Nanobody design against a helical surface of a Bacillus subtilis OsmC family protein

The site on this OsmC family protein from Bacillus subtilis posed a problem of mixed chemistry. Its helices presented methionine, isoleucine and small residues alongside hydroxyl groups, a glutamate and several arginines. A binder had to cover the greasy parts without stranding a charge or a hydrogen-bonding group. All structures and binding effects described here were inferred by computation, and none was measured.

Target sequence: MADSKVILKAEWEGGVKGKGTIKSDFINIPIAIGKENGGIGIGARPKHILASSVQACYVATLASMMEIRGLPVESFTVDTEVRVSDDEFLIVHHPHIFLLTEASQAQVQSVQRLFKAAERGCTVGNMVKKAGIKIEVEGEVSII

Starting nanobody sequence: EVQLVESGGGLVQAGGSLRLSCVASGITISNDPLAWYRQPPGNERDWVATIIHDFADYADSVKGRFTVSRDNAKNTLYLQMNSLEPEDTATYYCWDDNNRIWGQGTLVTVSS

Folding the sequences together gives this model.
């Protein structure tokens, strides 16, 4: 790990039914305790923030892989969900890639292969998998 | 000054091997998405390989023959090229996707 440093500041008002923020140069996240734990439920909980960090890594990795391959991407979205059960913490990414009209079938297939490759190349995703979190990818490609 | 400098190109017989190096100065590339491209004579620059952290990805034409790697301590990207074919003849360029800079290129010539 290099000498880079990230500093986050949390502010909180009140008790369990209170609210707060987490801030840095690039982050301004309202936080609250969930209603299931006696809080107000209006704000991010730890699982939202954890999933967001994995999602941000996935988005950046996928974007870089597509750009480096020269794929004709107009835009893309990633919807990410968290599913929790008794024995499982599961994160599912749903990337949807919109290719320009000139995209070839080979380029469509290339994008389809990158959905899982980006997950394997995502450092934050790999870190949480070591902690027992599972990550799946269910991607889609459209030509505009 | 920020630059990428490729080396290791040269003339090699078909079936031979070469290792290309790309040394970065003025920047640290250890966490950057990095790539190798090549430009055959009279043709466009083509993507060859990508490395993101420890994950490597390859063009179909080189898969199984080429290996991309990095040495973060030396701030260097490598391309190991085995089982070279005349079609691999090109000027090879490294690319840092975060800093959006190219190297100057190193010529690889594969004779039959």
């Amino acid at each position: 790990m290099a000498d880079s440093k990230v500093i986050l500041k949390a502010e909180w008002e009140g008790g369990v039914k209170g609210k707060g923020t987490i801030k840095s140069d690039f982050i301004n996240i309202p936080i609250a305790i969930g209603k299931e734990n006696g809080g107000i439920g209006i704000g991010a909980r730890p699982k939202h923030i954890l999933a967001s960090s994995v999602q941000a890594c996935y988005v950046a990795t996928l974007a870089s892989m597509m750009e480096i391959r020269g794929l004709p991407v107009e835009s893309f979205t990633v919807d990410t969900e968290v599913r929790v059960s008794d024995d499982e913490f599961l994160i599912v990414h749903h990337p949807h890639i919109f290719l320009l009209t000139e995209a070839s079938q080979a380029q469509v297939q290339s994008v389809q292969r990158l959905f899982k490759a980006a997950e394997r190349g995502c450092t934050v995703g790999n870190m949480v998998k070591k902690a027992g979190i599972k990550i799946e990818v269910e991607g889609e490609v459209s030509i505009i | 000054e920020v630059q990428l400098v490729e080396s290791g190109g040269g003339l090699v017989q078909a079936g031979g091997s070469l290792r290309l190096s790309c040394v970065a100065s003025g920047i640290t590339i250890s966490n950057d998405p990095l790539a190798w491209y090549r430009q055959p004579p009279g043709n466009e620059r083509d993507w060859v390989a990508t490395i993101i952290h420890d994950f490597a990805d390859y063009a179909d034409s080189v898969k199984g023959r080429f290996t991309v790697s990095r040495d973060n301590a030396k701030n260097t990207l490598y391309l190991q090229m085995n089982s070279l074919e005349p079609e691999d003849t090109a000027t090879y360029y490294c690319w840092d996707d975060n800093n959006r800079i190219w190297g100057q290129g190193t010529l690889v010539t594969v004779s039959s």

Numbering runs sequentially along each chain and follows no antibody scheme. In the starting model, the binder's A35, Y37, W47 and T50 gathered around target I68, while its CDR2 loop lay against target M65 and the stretch from A117 to T123. Each trial was built on the best design so far, the incumbent, and compared with it. Mutations always refer to the binder.

Trial 1. Consider N99→H, at a CDR3 position that had no steady contact with the target. The mutation was predicted to worsen binding. The variant could not be placed on the target with confidence, and the contacts offered no explanation. The starting design remained the incumbent.

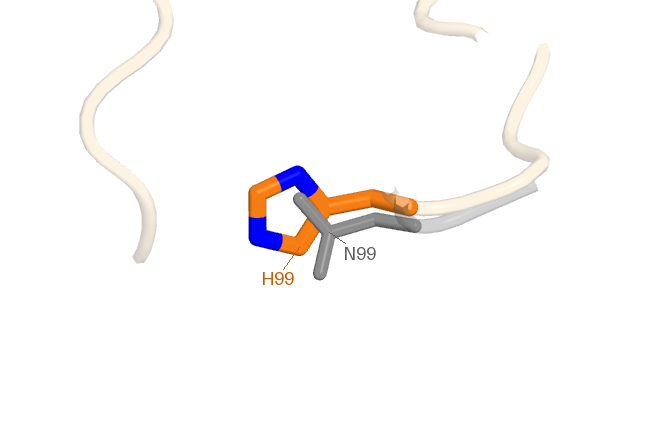
N99→H, with no target residue near enough to draw; close-ups show the old side chain in gray, the new one in orange and target residues in blue. Dashes in these pictures mark polar contacts in a single prediction; only those that persist from model to model count as bonds in the text.

Trial 2. A35→I in CDR1 and T50→F in CDR2 enlarged residues that packed against target I68, while F55→V shrank a CDR2 side chain lying on target M65, A117, R120 and G121. The predicted outcome was a large loss of binding, and the set was dropped. No reliable pose emerged. Crowding around I68 and loss of the aromatic ring were both plausible causes, but they could not be separated.

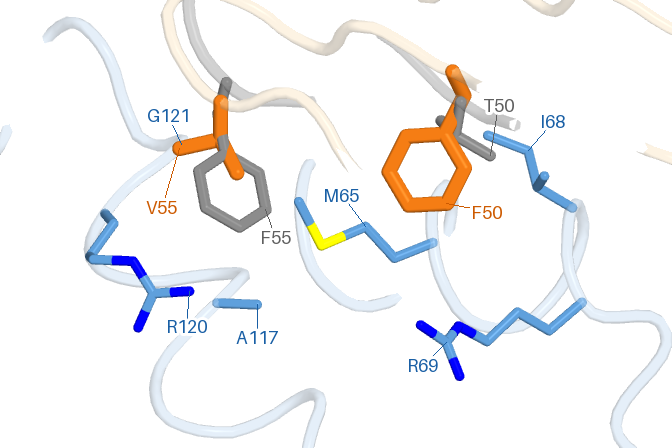
F55→V and T50→F, with target M65, I68, R69, A117, R120 and G121.

Trial 3. F55→Q put an amide in place of the same ring. In CDR3, D97→S removed an acid that hydrogen-bonded to target S64, touched I68 and sat near the like charge of E67, and R100→Y removed the salt bridge to E67. The computed verdict was strongly destabilizing for binding, so the incumbent stayed. The model settled on no convincing complex, perhaps because nonpolar packing and an ion pair had been given up together.

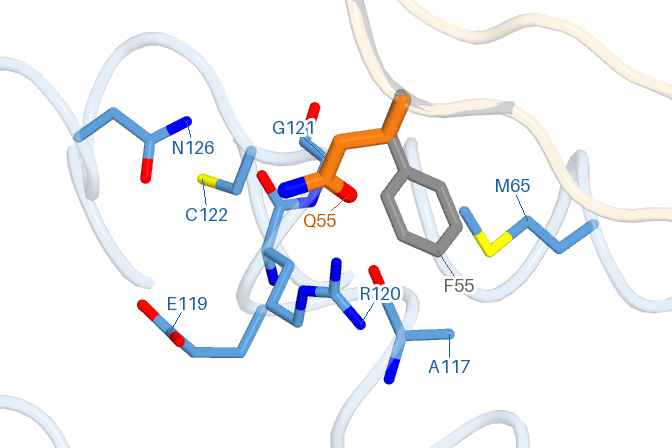
F55→Q, overlaid on the earlier design's pose, with target M65, A117, E119, R120, G121, C122 and N126.

Trial 4. D97→H, made alone, replaced the aspartate beside target S64, E67 and I68. Following this mutation, the complex was predicted to be more stable, and the variant became the incumbent. H97 packed against all of those residues and hydrogen-bonded to E67, although binder A35 lost touch with I68. The likely reason was that a carboxylate repelled by E67 had given way to a ring that could both donate a hydrogen bond and cover nearby surface.

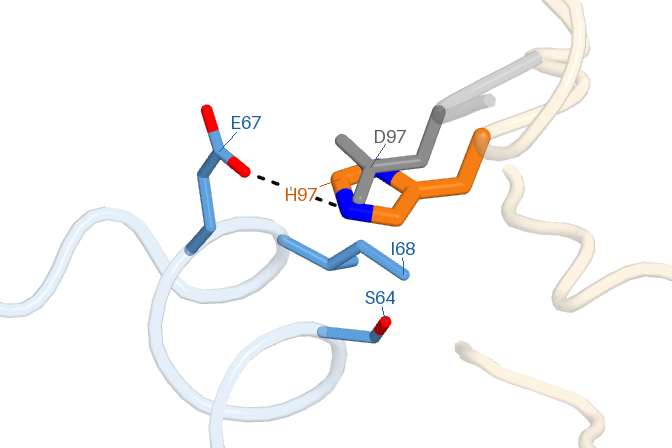
D97→H, with target S64, E67 and I68.

Trial 5. T28→S in CDR1 and A56→G in CDR2 altered residues with no regular target contact, while P33→I replaced a CDR1 proline resting on target S64. Predicted binding surpassed that of the incumbent, and all three mutations were carried forward. I33 only grazed S64 and I68. Elsewhere, binder D57 took up packing on target M65 as F55 left it, and H97 gained a hydrogen bond to S64. A small resettling of the loops may have helped, but no single mutation could be credited.

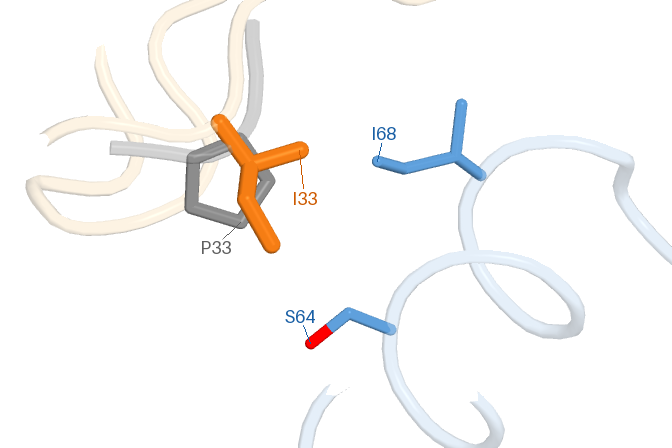
P33→I, with target S64 and I68.

Trial 6. I52→T and F55→L changed CDR2 residues that now packed on target M65 and G121, and on A117 and R120, respectively. H97→Y replaced the histidine against S64, E67 and I68. After these mutations, the expected affinity was far lower, and none was kept. The variant had no trustworthy pose. Every change fell on a contact residue, so the responsibility could have been shared.

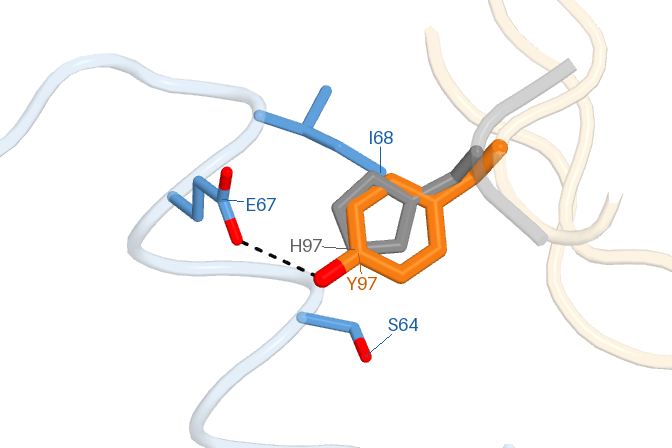
H97→Y, with target S64, E67 and I68.

Trial 7. Consider N31→H, at a CDR1 position that did not consistently reach the target. It was predicted to leave binding about the same, and the incumbent was retained. The histidine made no steady contact either, which suggested that this side chain had little part in the interface.

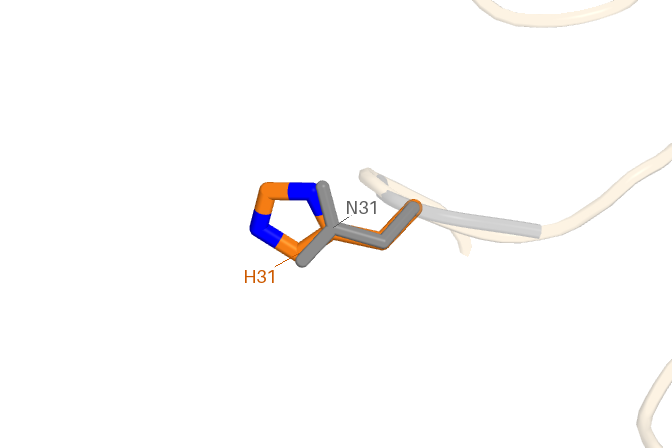
N31→H, with no target residue near enough to draw.

Trial 8. I33→P restored the proline where isoleucine had brushed target S64 and I68. H53→G removed a CDR2 side chain that packed on and hydrogen-bonded to target T123, and N98→T changed a noncontacting CDR3 residue. The outcome was a predicted gain in binding, and this variant took over as the incumbent. P33 again rested on S64, while G53 lay only lightly against G121 and T123. Binder I52 picked up target T61 and F55 regained M65, whereas D57 left M65 and H97 lost its bond to S64. The hydrogen bond to T123 was evidently dispensable in this setting. Glycine may have let the loop sit more comfortably, though its effect was not isolated.

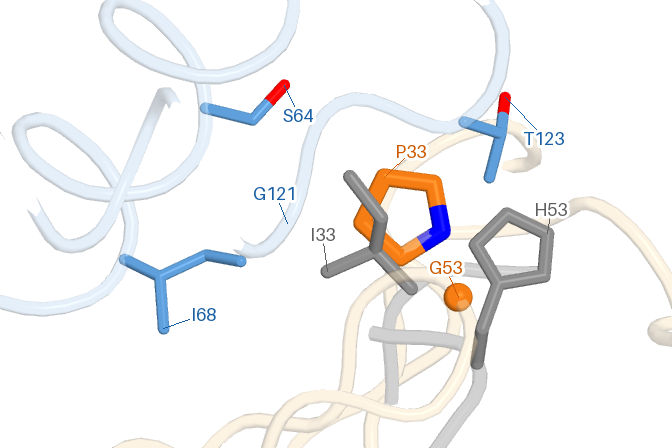
H53→G and I33→P, with target S64, I68, G121 and T123.

Trial 9. Three mutations fell in CDR2: T50→S trimmed a contact with target I68, G53→L added bulk beside G121 and T123, and F55→W enlarged the ring on M65, A117, R120 and G121. The modelled verdict was strongly destabilizing, and the set was discarded. No dependable binding mode was found. The larger side chains may have held the loop off the target, and the missing threonine methyl may also have cost some packing.

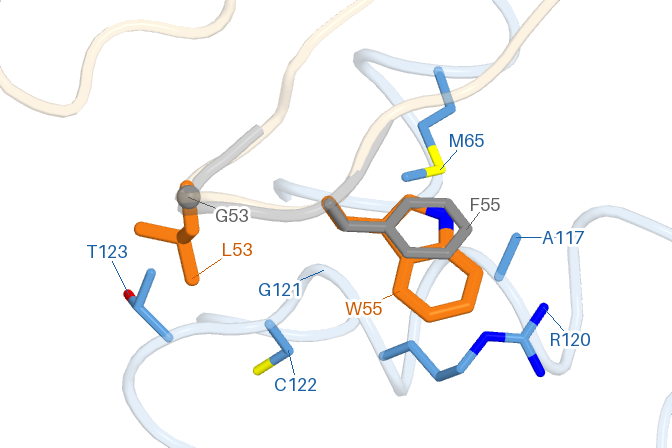
F55→W and G53→L, overlaid on the earlier design's pose, with target M65, A117, R120, G121, C122 and T123.

Trial 10. H97→W put a larger ring where histidine packed on target S64, E67 and I68 and hydrogen-bonded to E67. Following the mutation, the computed complex was less stable, so histidine stayed. Tryptophan touched the same residues and kept the hydrogen bond, which left the loss unexplained by contacts. The bulkier indole may simply have fitted less well.

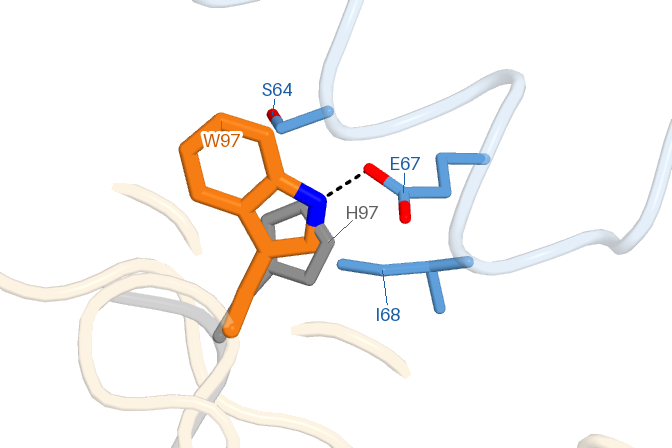
H97→W, with target S64, E67 and I68.

Trial 11. P33→N replaced the proline on target S64, D57→Y removed the CDR2 salt bridge to target R69, and R100→E reversed the charge paired with target E67. Predicted binding trailed that of the incumbent by a wide margin, and the variant was set aside. Its position on the target was uncertain. Breaking the ion pairs and pointing an acid toward E67 was a reasonable explanation, although the proline change could have contributed.

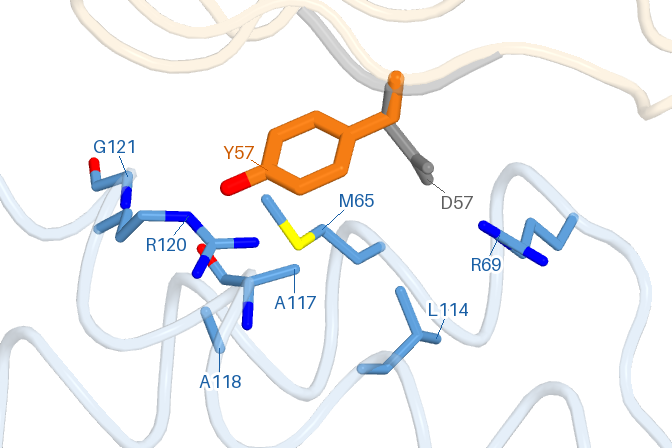
D57→Y, overlaid on the earlier design's pose, with target M65, R69, L114, A117, A118, R120 and G121.

Trial 12. S30→L altered a CDR1 residue with no steady contact, G53→N added a side chain near target G121 and T123, and H97→S shortened the residue against S64, E67 and I68. After these mutations, the predicted affinity was lower, and the incumbent stood. L30 found no partner, and N53 touched the target as lightly as glycine had. S97 kept its packing on I68 but lost S64 and E67, hydrogen bond included. That was the likeliest cause, though it was not tested alone.

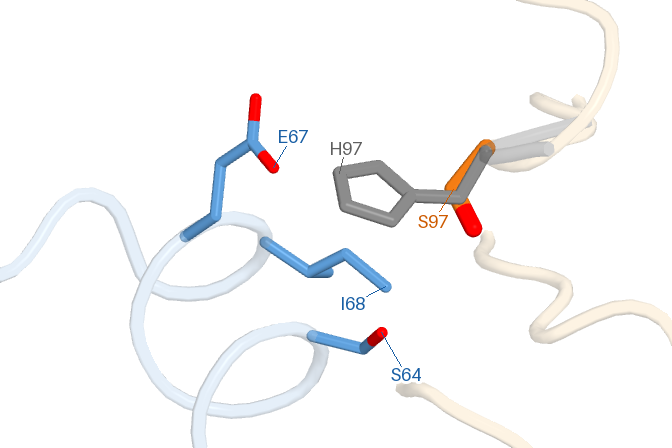
H97→S, with target S64, E67 and I68.

Trial 13. Consider G53→Q beside target G121 and T123, together with D57→Q at the salt bridge to R69 and W95→P at a CDR3 position without lasting target contact. The combination was predicted to worsen binding greatly and was not adopted. It yielded no credible pose. Neutralizing D57 or crowding position 53 could have been responsible, and proline might have distorted the binder's own backbone at the base of CDR3.

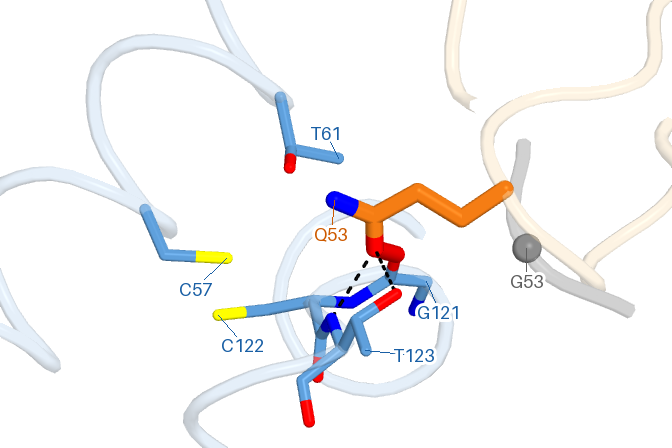
G53→Q, with target C57, T61, G121, C122 and T123.

Trial 14. I52→A cut back the CDR2 side chain that packed on target T61 and M65. The computed outcome was a gain in binding, and the variant became the incumbent. A52 packed on M65 and G121, binder G53 formed a backbone-to-backbone hydrogen bond with G121, and D57 returned to M65. The isoleucine had probably acted as a spacer, and alanine let the loop come close enough for the main chains to pair.

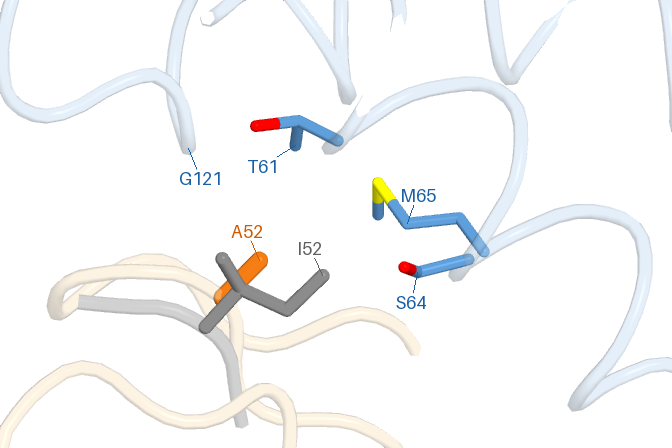
I52→A, with target T61, S64, M65 and G121.

Trial 15. F55→L, this time alone, replaced the ring lying on target A117 and R120. The predicted verdict was strongly destabilizing for binding, and phenylalanine was kept. The pose shifted, L55 touched only R120, and binder A52 lost its contact with G121. Hydrophobicity alone was apparently not enough: the broad, flat ring seemed to seat CDR2 in a way that leucine could not.

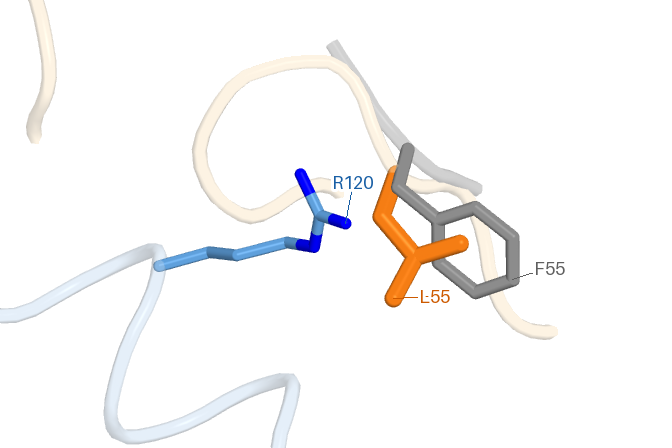
F55→L, with the old binder overlaid on the new pose and target R120 drawn.

The best design overall came from trial 14. It carried T28→S, I52→A, H53→G, A56→G, D97→H and N98→T, had a confidently modelled interface, and was predicted to bind far better than the start.

Final nanobody sequence: EVQLVESGGGLVQAGGSLRLSCVASGISISNDPLAWYRQPPGNERDWVATIAGDFGDYADSVKGRFTVSRDNAKNTLYLQMNSLEPEDTATYYCWDHTNRIWGQGTLVTVSS

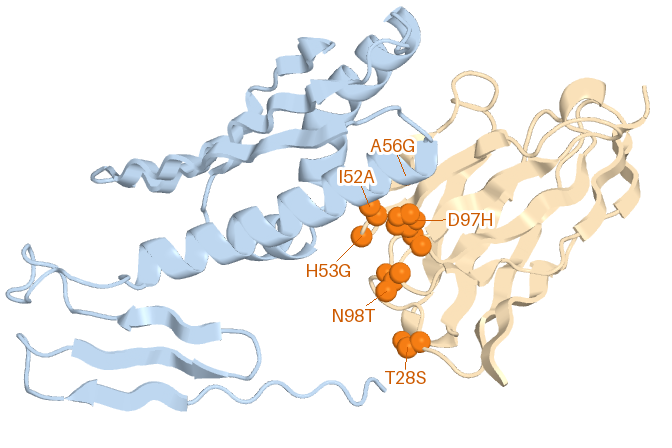
The whole final complex, with the target in pale blue, the binder in pale orange and side chains that differ from the start as orange spheres.

The predictions favored a binder that enclosed target I68 with A35, W47 and T50, hydrogen-bonded to its backbone through Y37, and rested P33 on target S64. In CDR2 they favored small residues, A52 and G53, which allowed a close approach to target M65 and the backbone of G121, together with phenylalanine at 55 over A117 and R120. At binder position 97 they favored a compact ring able to hydrogen-bond to target E67, with histidine preferred to both aspartate and tryptophan.

Complementary charges completed the modelled interface: binder D57 with target R69, R100 with E67, and D60, which was never mutated, with R113. The clearest things to avoid were an acid at 97, leucine in place of F55 and isoleucine at 52 next to G53. Disrupting the D57 or R100 salt bridges, adding bulk around I68 and putting a side chain back at 53 also fared poorly in the predictions, but only in combination with other mutations, so those cautions were less certain.